Q: The target is a metal dependent phosphohydrolase from Cytophagales.

Target sequence: MNFQKAKAYAITRLQQELPENLYYHGLHHTLDVCQSIEKLAIREHVQAEDLVILRTAGLYHDIGFVEQYQCNEPIACRIVRESLPYFDYTSTQIDIICKIILSTQIPQRPHTHLEMIMCDADLDYLGRDDFFEISRTLLKEWIEFGIINSTQEWNRKQISFFQQHHYYTLTARNLREPLKLKHLHELQRVLTS

Starting minibinder: QQERIRRQLRRSPRPLLGRYLFLYRRELGDELFDEDFFDEDFDEDTLEEYREAEREYDRYYDR

Folding the sequences together gives this model.
Amino acid sequence: MNFQKAKAYAITRLQQELPENLYYHGLHHTLDVCQSIEKLAIREHVQAEDLVILRTAGLYHDIGFVEQYQCNEPIACRIVRESLPYFDYTSTQIDIICKIILSTQIPQRPHTHLEMIMCDADLDYLGRDDFFEISRTLLKEWIEFGIINSTQEWNRKQISFFQQHHYYTLTARNLREPLKLKHLHELQRVLTS
Amino acid sequence: QQERIRRQLRRSPRPLLGRYLFLYRRELGDELFDEDFFDEDFDEDTLEEYREAEREYDRYYDR
């Protein structure tokens, strides 16, 4: 696996081809998720080939947004299948990466340890001190793309999402669950105001 | 390329700007983010947030 070439390709596509009105799903989101992957992978004891696979999945997981907003994960998998063979990834490694990317579709359905780490990294921000700042960028993006029409609808959807979401890894649960619960309580207070 | 990055960073929420600046520099390379880039419209609070993100990365991820 030539990870450095795979990385350069993904970053170039994300930099040059992402729509400018992706306030949440910009290059910054991909890089933020990649940093969360590193933190989780160390504590989950991910090593060697599996770490390269997971890093690659992180870089490519949202690359489908270069083509379309809805159902972007299957498009990310197509881009993965078209590009990674040129960077010395095997068909087995590519299949694993695509399964990891597809597991991040909401509702999340991870089955493997790597898929669980990726899912937890993708939603790491729910339990962080920058949650409200980041969530406002998603709100702005959803308004821009016509997904919601009011902040009241947004608040209800967030509460429902928090109630259905669970961190899969012990690392993410210990690190993020306490503050995620505080965020849920704060969102419930705002809705009843 | 630098102009697109500047536009993306200026659209970021103010409390996130320093952290995102660090993420961009780390992944896109130092030559795109020289001293002249940092002198453009980044206040001292943003630059301190950047330095904290850099110190956190050096302590935790760059082994």

Every structure and binding outcome here comes from prediction, not measurement.

The first design makes Q1L and E27R in the binder. Q1 grazes target Q15 and Q16, while E27, in helix 2, forms a salt bridge with target K7 and rests against L31. What happens?

A: The modelled interface deteriorates. Binder L1 lies against target Q15, and R27 keeps L31, makes a backbone hydrogen bond with K7 and pairs with E38. These contacts don't explain the decline, and the starting design remains the current lead.

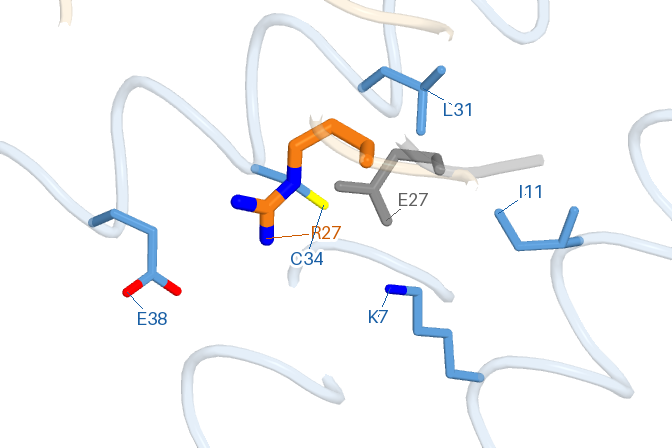
E27R near target K7, L31 and E38, with the old side chain gray, the new one orange and target residues blue. The close-ups each come from a single predicted structure, whose polar contacts are dashed; the discussion ignores those that don't recur across predictions.

Q: What if E27R comes with R7M? Binder R7, in helix 1, forms a salt bridge with target E20.

A: This design is far less likely to bind, by the model, which cannot place it reliably. Methionine cannot pair with a carboxylate, so losing that bridge may contribute, though R7M is not tested alone.

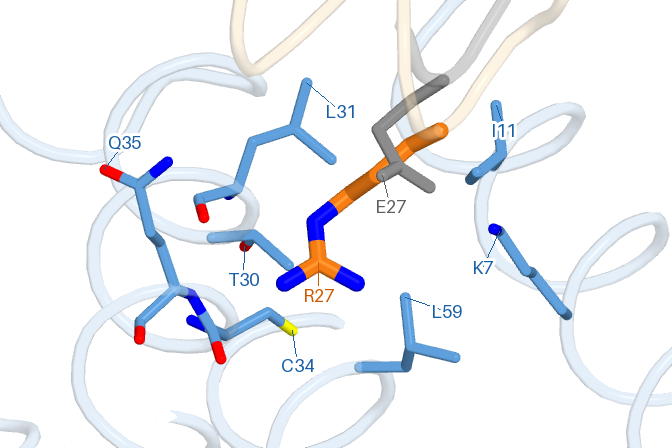
E27R near target K7, L31 and C34, with the variant overlaid on the earlier pose.

Q: And Q2R with T46F? Neither binder residue, in helices 1 and 3 respectively, keeps contact with the target.

A: The modelled interface holds level, so neither is kept. Both new side chains stay clear of the target. Nearby, binder R4 trades a backbone hydrogen bond with target Q16 for one with L18 and pairs with E20.

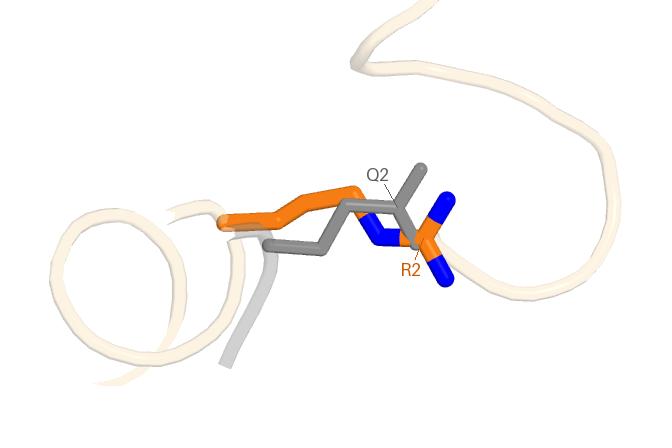
Q2R, with no target residue close enough to show.

Q: Next are L16R and L23S, in helix 2. Binder L16 lies against target D130, E133 and I134, and L23 against L31, D32 and Q35.

A: The modelled interface deteriorates sharply, leaving no dependable binding position. The leucines probably supply important nonpolar surface, which charged arginine and small, polar serine replace poorly. Their separate shares of the loss are unknown.

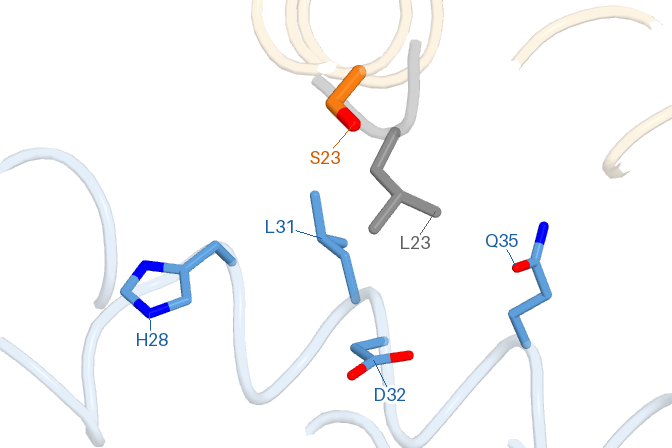
L23S near target L31, D32 and Q35, with the variant overlaid on the earlier pose.

Q: What about E27Y alone, replacing the binder glutamate that touches target K7 and L31?

A: The design is more likely to bind, by the model, and becomes the current lead. Binder Y27 gives up the salt bridge but lies against target L31 and C34. A broad ring probably covers this nonpolar patch better than a charged side chain does.

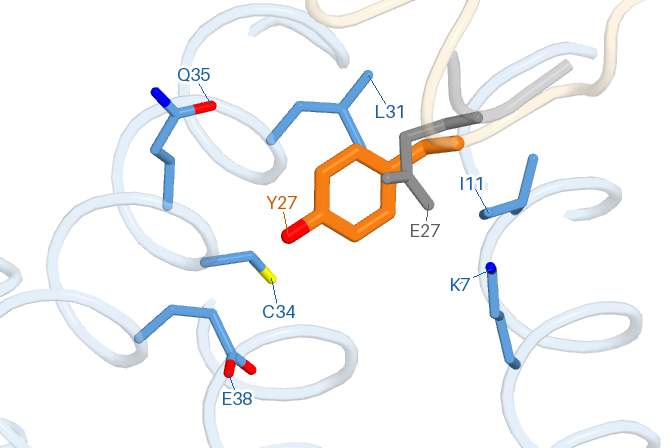
E27Y among target K7, I11, L31 and C34.

Q: On that lead, what do S12L and L17I do? Binder S12, in the loop before helix 2, and L17, within that helix, have no lasting target contacts.

A: The modelled interface improves, and both are carried forward. Binder L12 reaches target H28, while I17 stays out of contact. Binder Y20 also gains contact with target D32, including a hydrogen bond. Leucine against the histidine ring is a plausible reason, but I17 could help by shaping the binder.

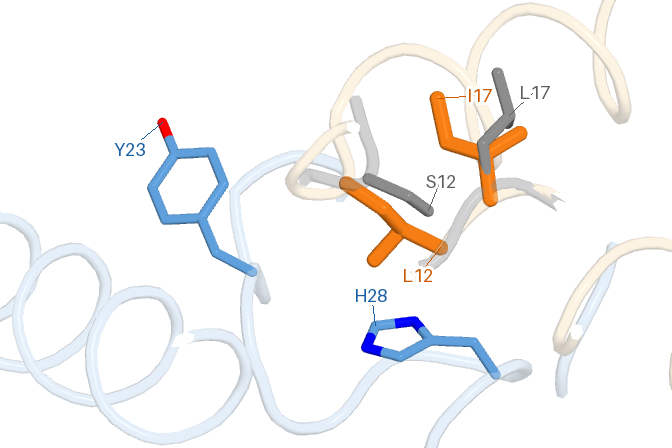
S12L and L17I, with target Y23 and H28.

Q: Now come R19F, Y27M, E56W and Y61S. Binder R19 pairs with target D32, close to the positive R128, and Y27 touches I11, L31 and C34. In helix 3, binder E56 brushes target K39, and Y61 meets E38 and I42.

A: By the model, binding becomes less likely, and the lead stands. Binder F19, W56 and S61 make no lasting contacts, and M27 touches target K7 and L31 but loses I11 and C34. Losing a salt bridge and two contacting rings probably costs something, though no single replacement can be blamed.

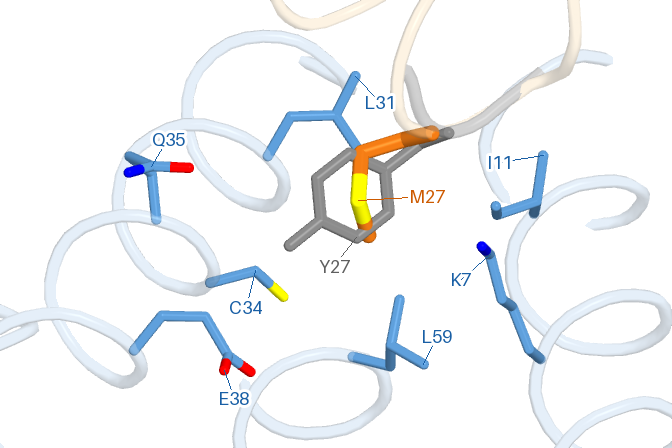
Y27M near target K7, I11, L31 and C34.

Q: How about Q2K and E54K? Both binder positions are out of contact, with E54 in helix 3.

A: The modelled interface is essentially unchanged, and neither is kept. The lysines find no target partner, and binder Q8 loses a hydrogen bond to target Q15 without evident cost.

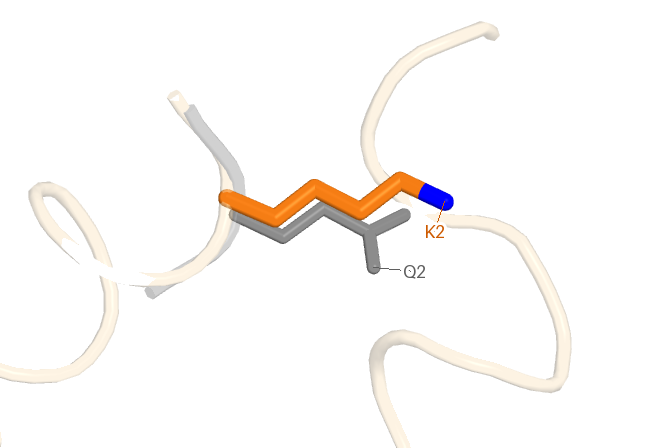
Q2K, with no target residue within drawing range.

Q: And D62G? This binder aspartate ends helix 3 and has no regular contact with the target.

A: The design is about as likely to bind, by the model, so the lead stays. Glycine makes no contact either, and its flexibility is probably tolerable so near the chain's end.

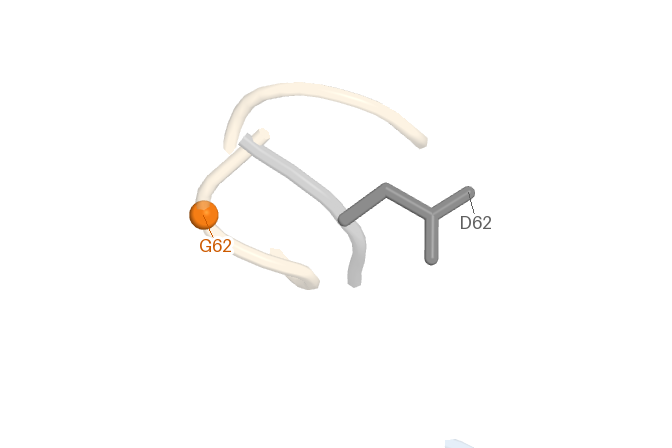
D62G, with the old binder overlaid on the new pose and no target residue nearby.

Q: What does T46I do alongside E54K? Both are helix 3 positions that stay off the target.

A: It leaves the modelled interface much as it is, and the pair is set aside. Neither the nonpolar isoleucine nor the reversed charge reaches the target.

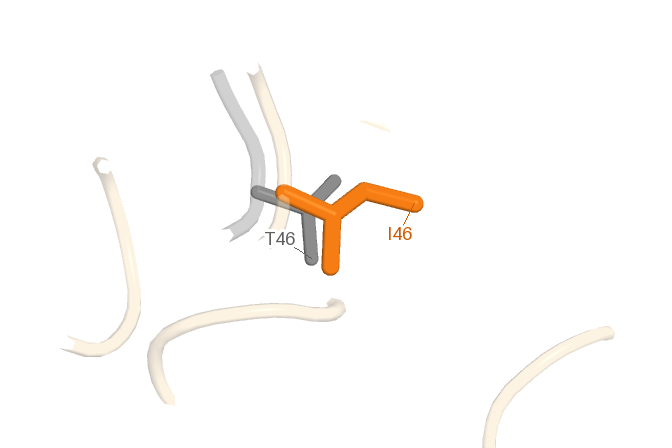
T46I, with no target residue close enough to show.

Q: Another design combines P15Y, Y57H, Y60Q and Y61W. Binder P15, in helix 2, rests against target E133. In helix 3, Y57 skims target Q35, Y60 skims I42, and Y61 lies against E38 and I42.

A: The modelled interface deteriorates, so none is kept. Binder Y15 only brushes target E133, Q60 brushes K39, and H57 and W61 lack lasting contacts. Binder R19 gains a salt bridge to target D129, while Y20 loses its hydrogen bond to D32. The bulkier rings at 15 and 61 may fit poorly, but the four effects cannot be separated.

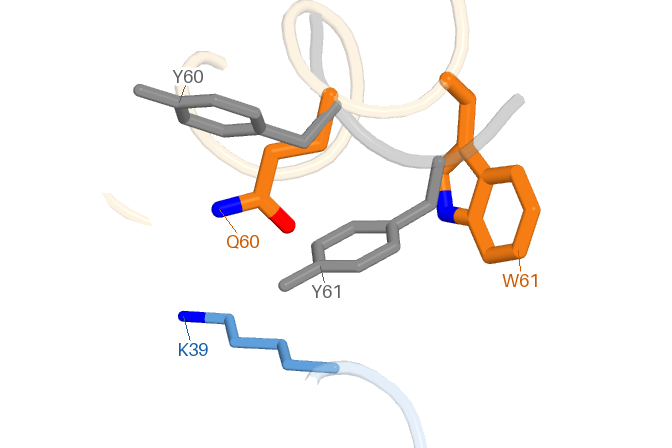
Y61W and Y60Q near target K39, with the old binder overlaid on the new pose.

Q: What about Q2K by itself, at that noncontacting position in helix 1?

A: By the model, the chance of binding hardly moves, and the lead is retained. Binder K2 stays off the target. Far along the chain, Y60 gains contact and a hydrogen bond with target R43, without clear benefit.

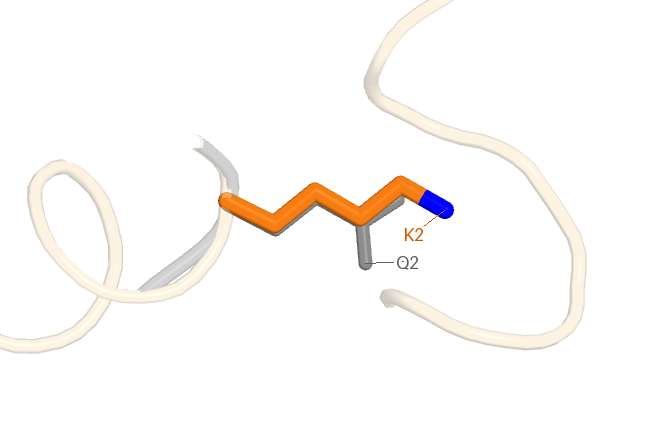
Q2K, with no target residue within drawing range.

Q: And Q2K with E49D? Binder E49, in helix 3, also lacks a target partner.

A: The modelled interface stays level, and both are dropped. Neither new residue touches the target, although binder Y60 again hydrogen bonds to target R43. Shortening an acid away from the interface seems to matter little.

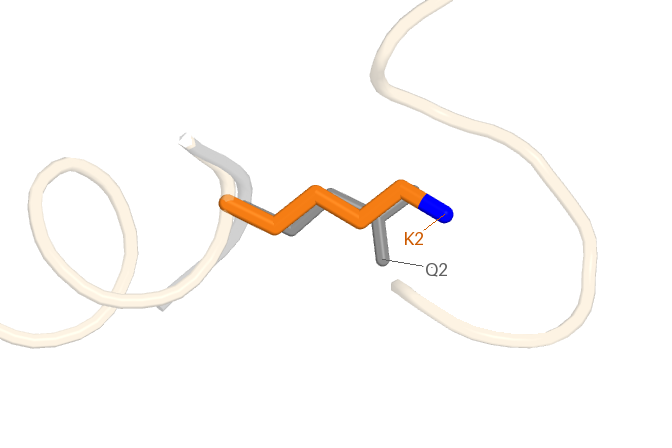
Q2K, with no target residue near enough to appear.

Q: Suppose F38Y joins T46I, E49D and E54K. Binder F38 sits in the loop before helix 3, and none of the four keeps contact with the target.

A: This design is more likely to bind, by the model, and becomes the current lead with all four replacements. None touches the target, and binder Y60 settling against target R43 has appeared before without a gain, so the contacts don't explain it. F38Y is the only replacement not already tried, but it may depend on the others.

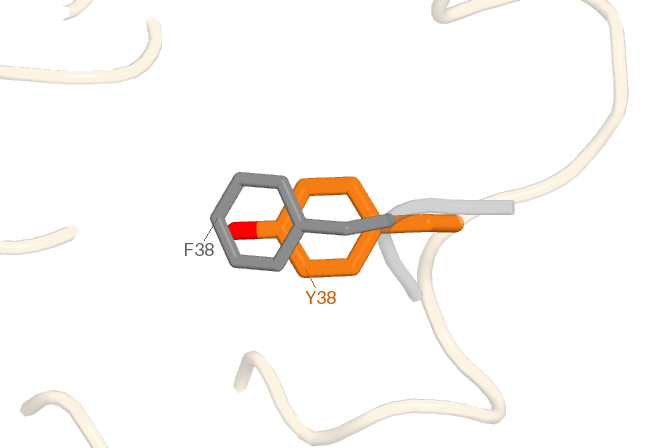
F38Y, with no target residue close enough to show.

Q: What follows from R4K and Y61F? Binder R4, in helix 1, lies against target Q15 and Q16. Y61 touches target E38, K39 and I42 and hydrogen bonds to the K39 backbone.

A: The modelled interface improves, and both enter the lead. Binder K4 hydrogen bonds to the backbone of target Q15, while F61 keeps all three neighbours without the hydrogen bond. A ring of this size seems to matter more than its hydroxyl, though either replacement could account for the gain.

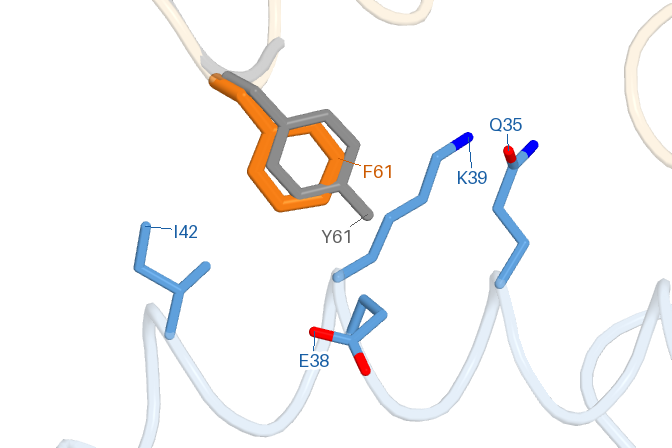
Y61F near target Q35, E38, K39 and I42.

Q: Then K4A with E56Q? Binder K4 has that bond to target Q15, and E56 lightly touches target K39.

A: Binding is about equally likely, by the model, and the lead stands. Neither new residue holds a contact. Binder Q8 also loses its hydrogen bond to target Q15, while Y24 gains one to the H28 backbone. The bonds to Q15 therefore look dispensable.

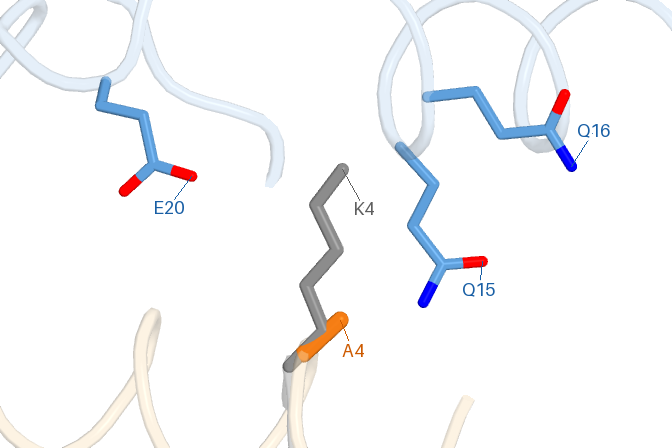
K4A near target Q15, Q16 and E20.

Q: What about I5T and F22I? Binder I5, in helix 1, grazes target Q15, and F22, in helix 2, grazes target Q35.

A: The modelled interface deteriorates greatly, and neither is kept. Binder T5 gains a hydrogen bond to target Q15, and I22 is out of contact. Such small contact changes don't explain the drop. The original nonpolar residues may support the binder's own fold.

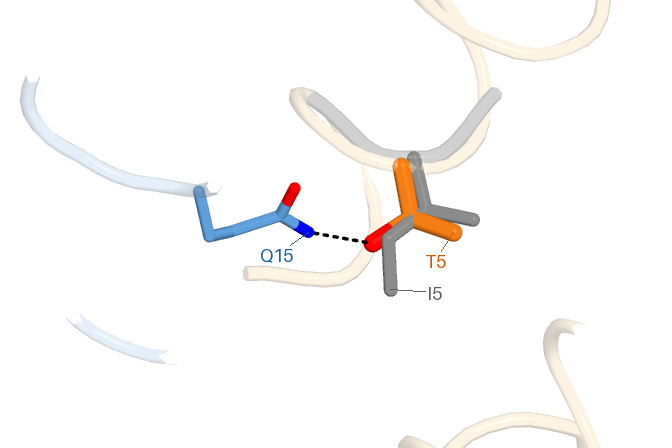
I5T beside target Q15.

Q: And R63K? This terminal binder arginine sits near target R43, another positive charge.

A: The modelled interface shows no real change, so R63 stays. Lysine has no lasting contact with the target, suggesting that any repulsion here is minor.

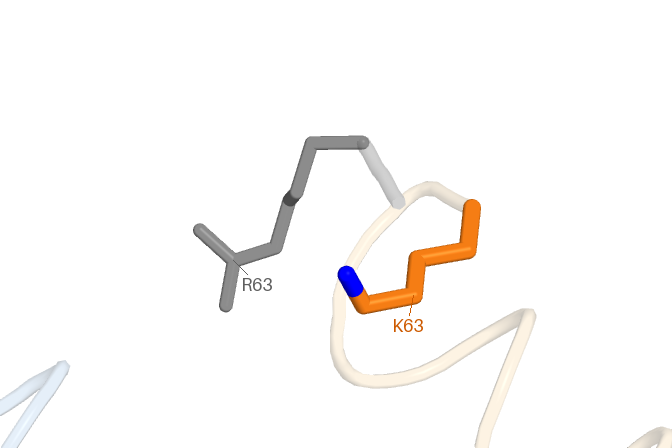
R63K, with the old binder overlaid on the new pose and no target residue close enough to show.

Q: Which design is best overall?

A: The current lead, carrying R4K, S12L, L17I, E27Y, F38Y, T46I, E49D, E54K and Y61F. By the model, it is far more likely to bind than the start, and its interface is predicted with confidence.

Its sequence is: QQEKIRRQLRRLPRPLIGRYLFLYRRYLGDELFDEDFYDEDFDEDILEDYREAKREYDRYFDR

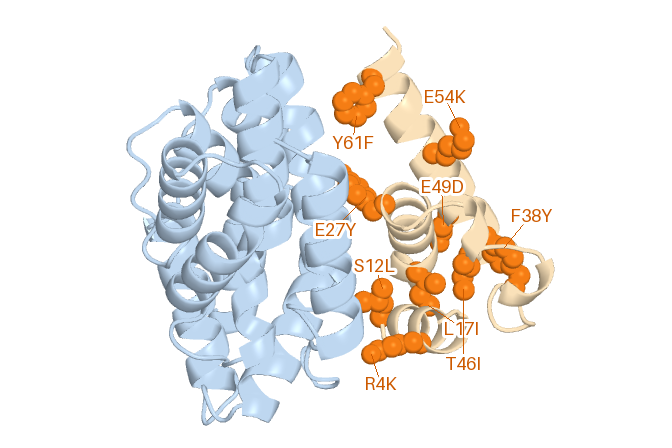
The final complex, with the target pale blue, the binder pale orange and side chains that differ from the start as orange spheres.

Q: What does this target want from a binder?

A: The predictions favor nonpolar and aromatic side chains along helix 2. Tyrosine at binder position 27, covering target L31 and C34, is the only gain traced to one replacement. Around it, binder L23, Y24 and L28 share a surface formed by target I11, L27, H28 and L31, while binder L12 and Y20 meet target H28. Binder P13, P15 and L16 cover the patch around target E133. Polar support comes from binder R19 pairing with target D130 and Y20 hydrogen bonding to D32.

In helix 3, the predictions favor phenylalanine or tyrosine at binder position 61, against target E38, K39 and I42, with binder Y60 beside target R43.

They disfavor designs carrying arginine at 27, charged or small polar residues at 16 and 23, serine or tryptophan at 61, R7M, or I5T with F22I, although all these warnings come from combined replacements. Binder positions 2, 62 and 63 tolerate the changes tried, and extra hydrogen bonds alone are no guarantee of a better modelled interface.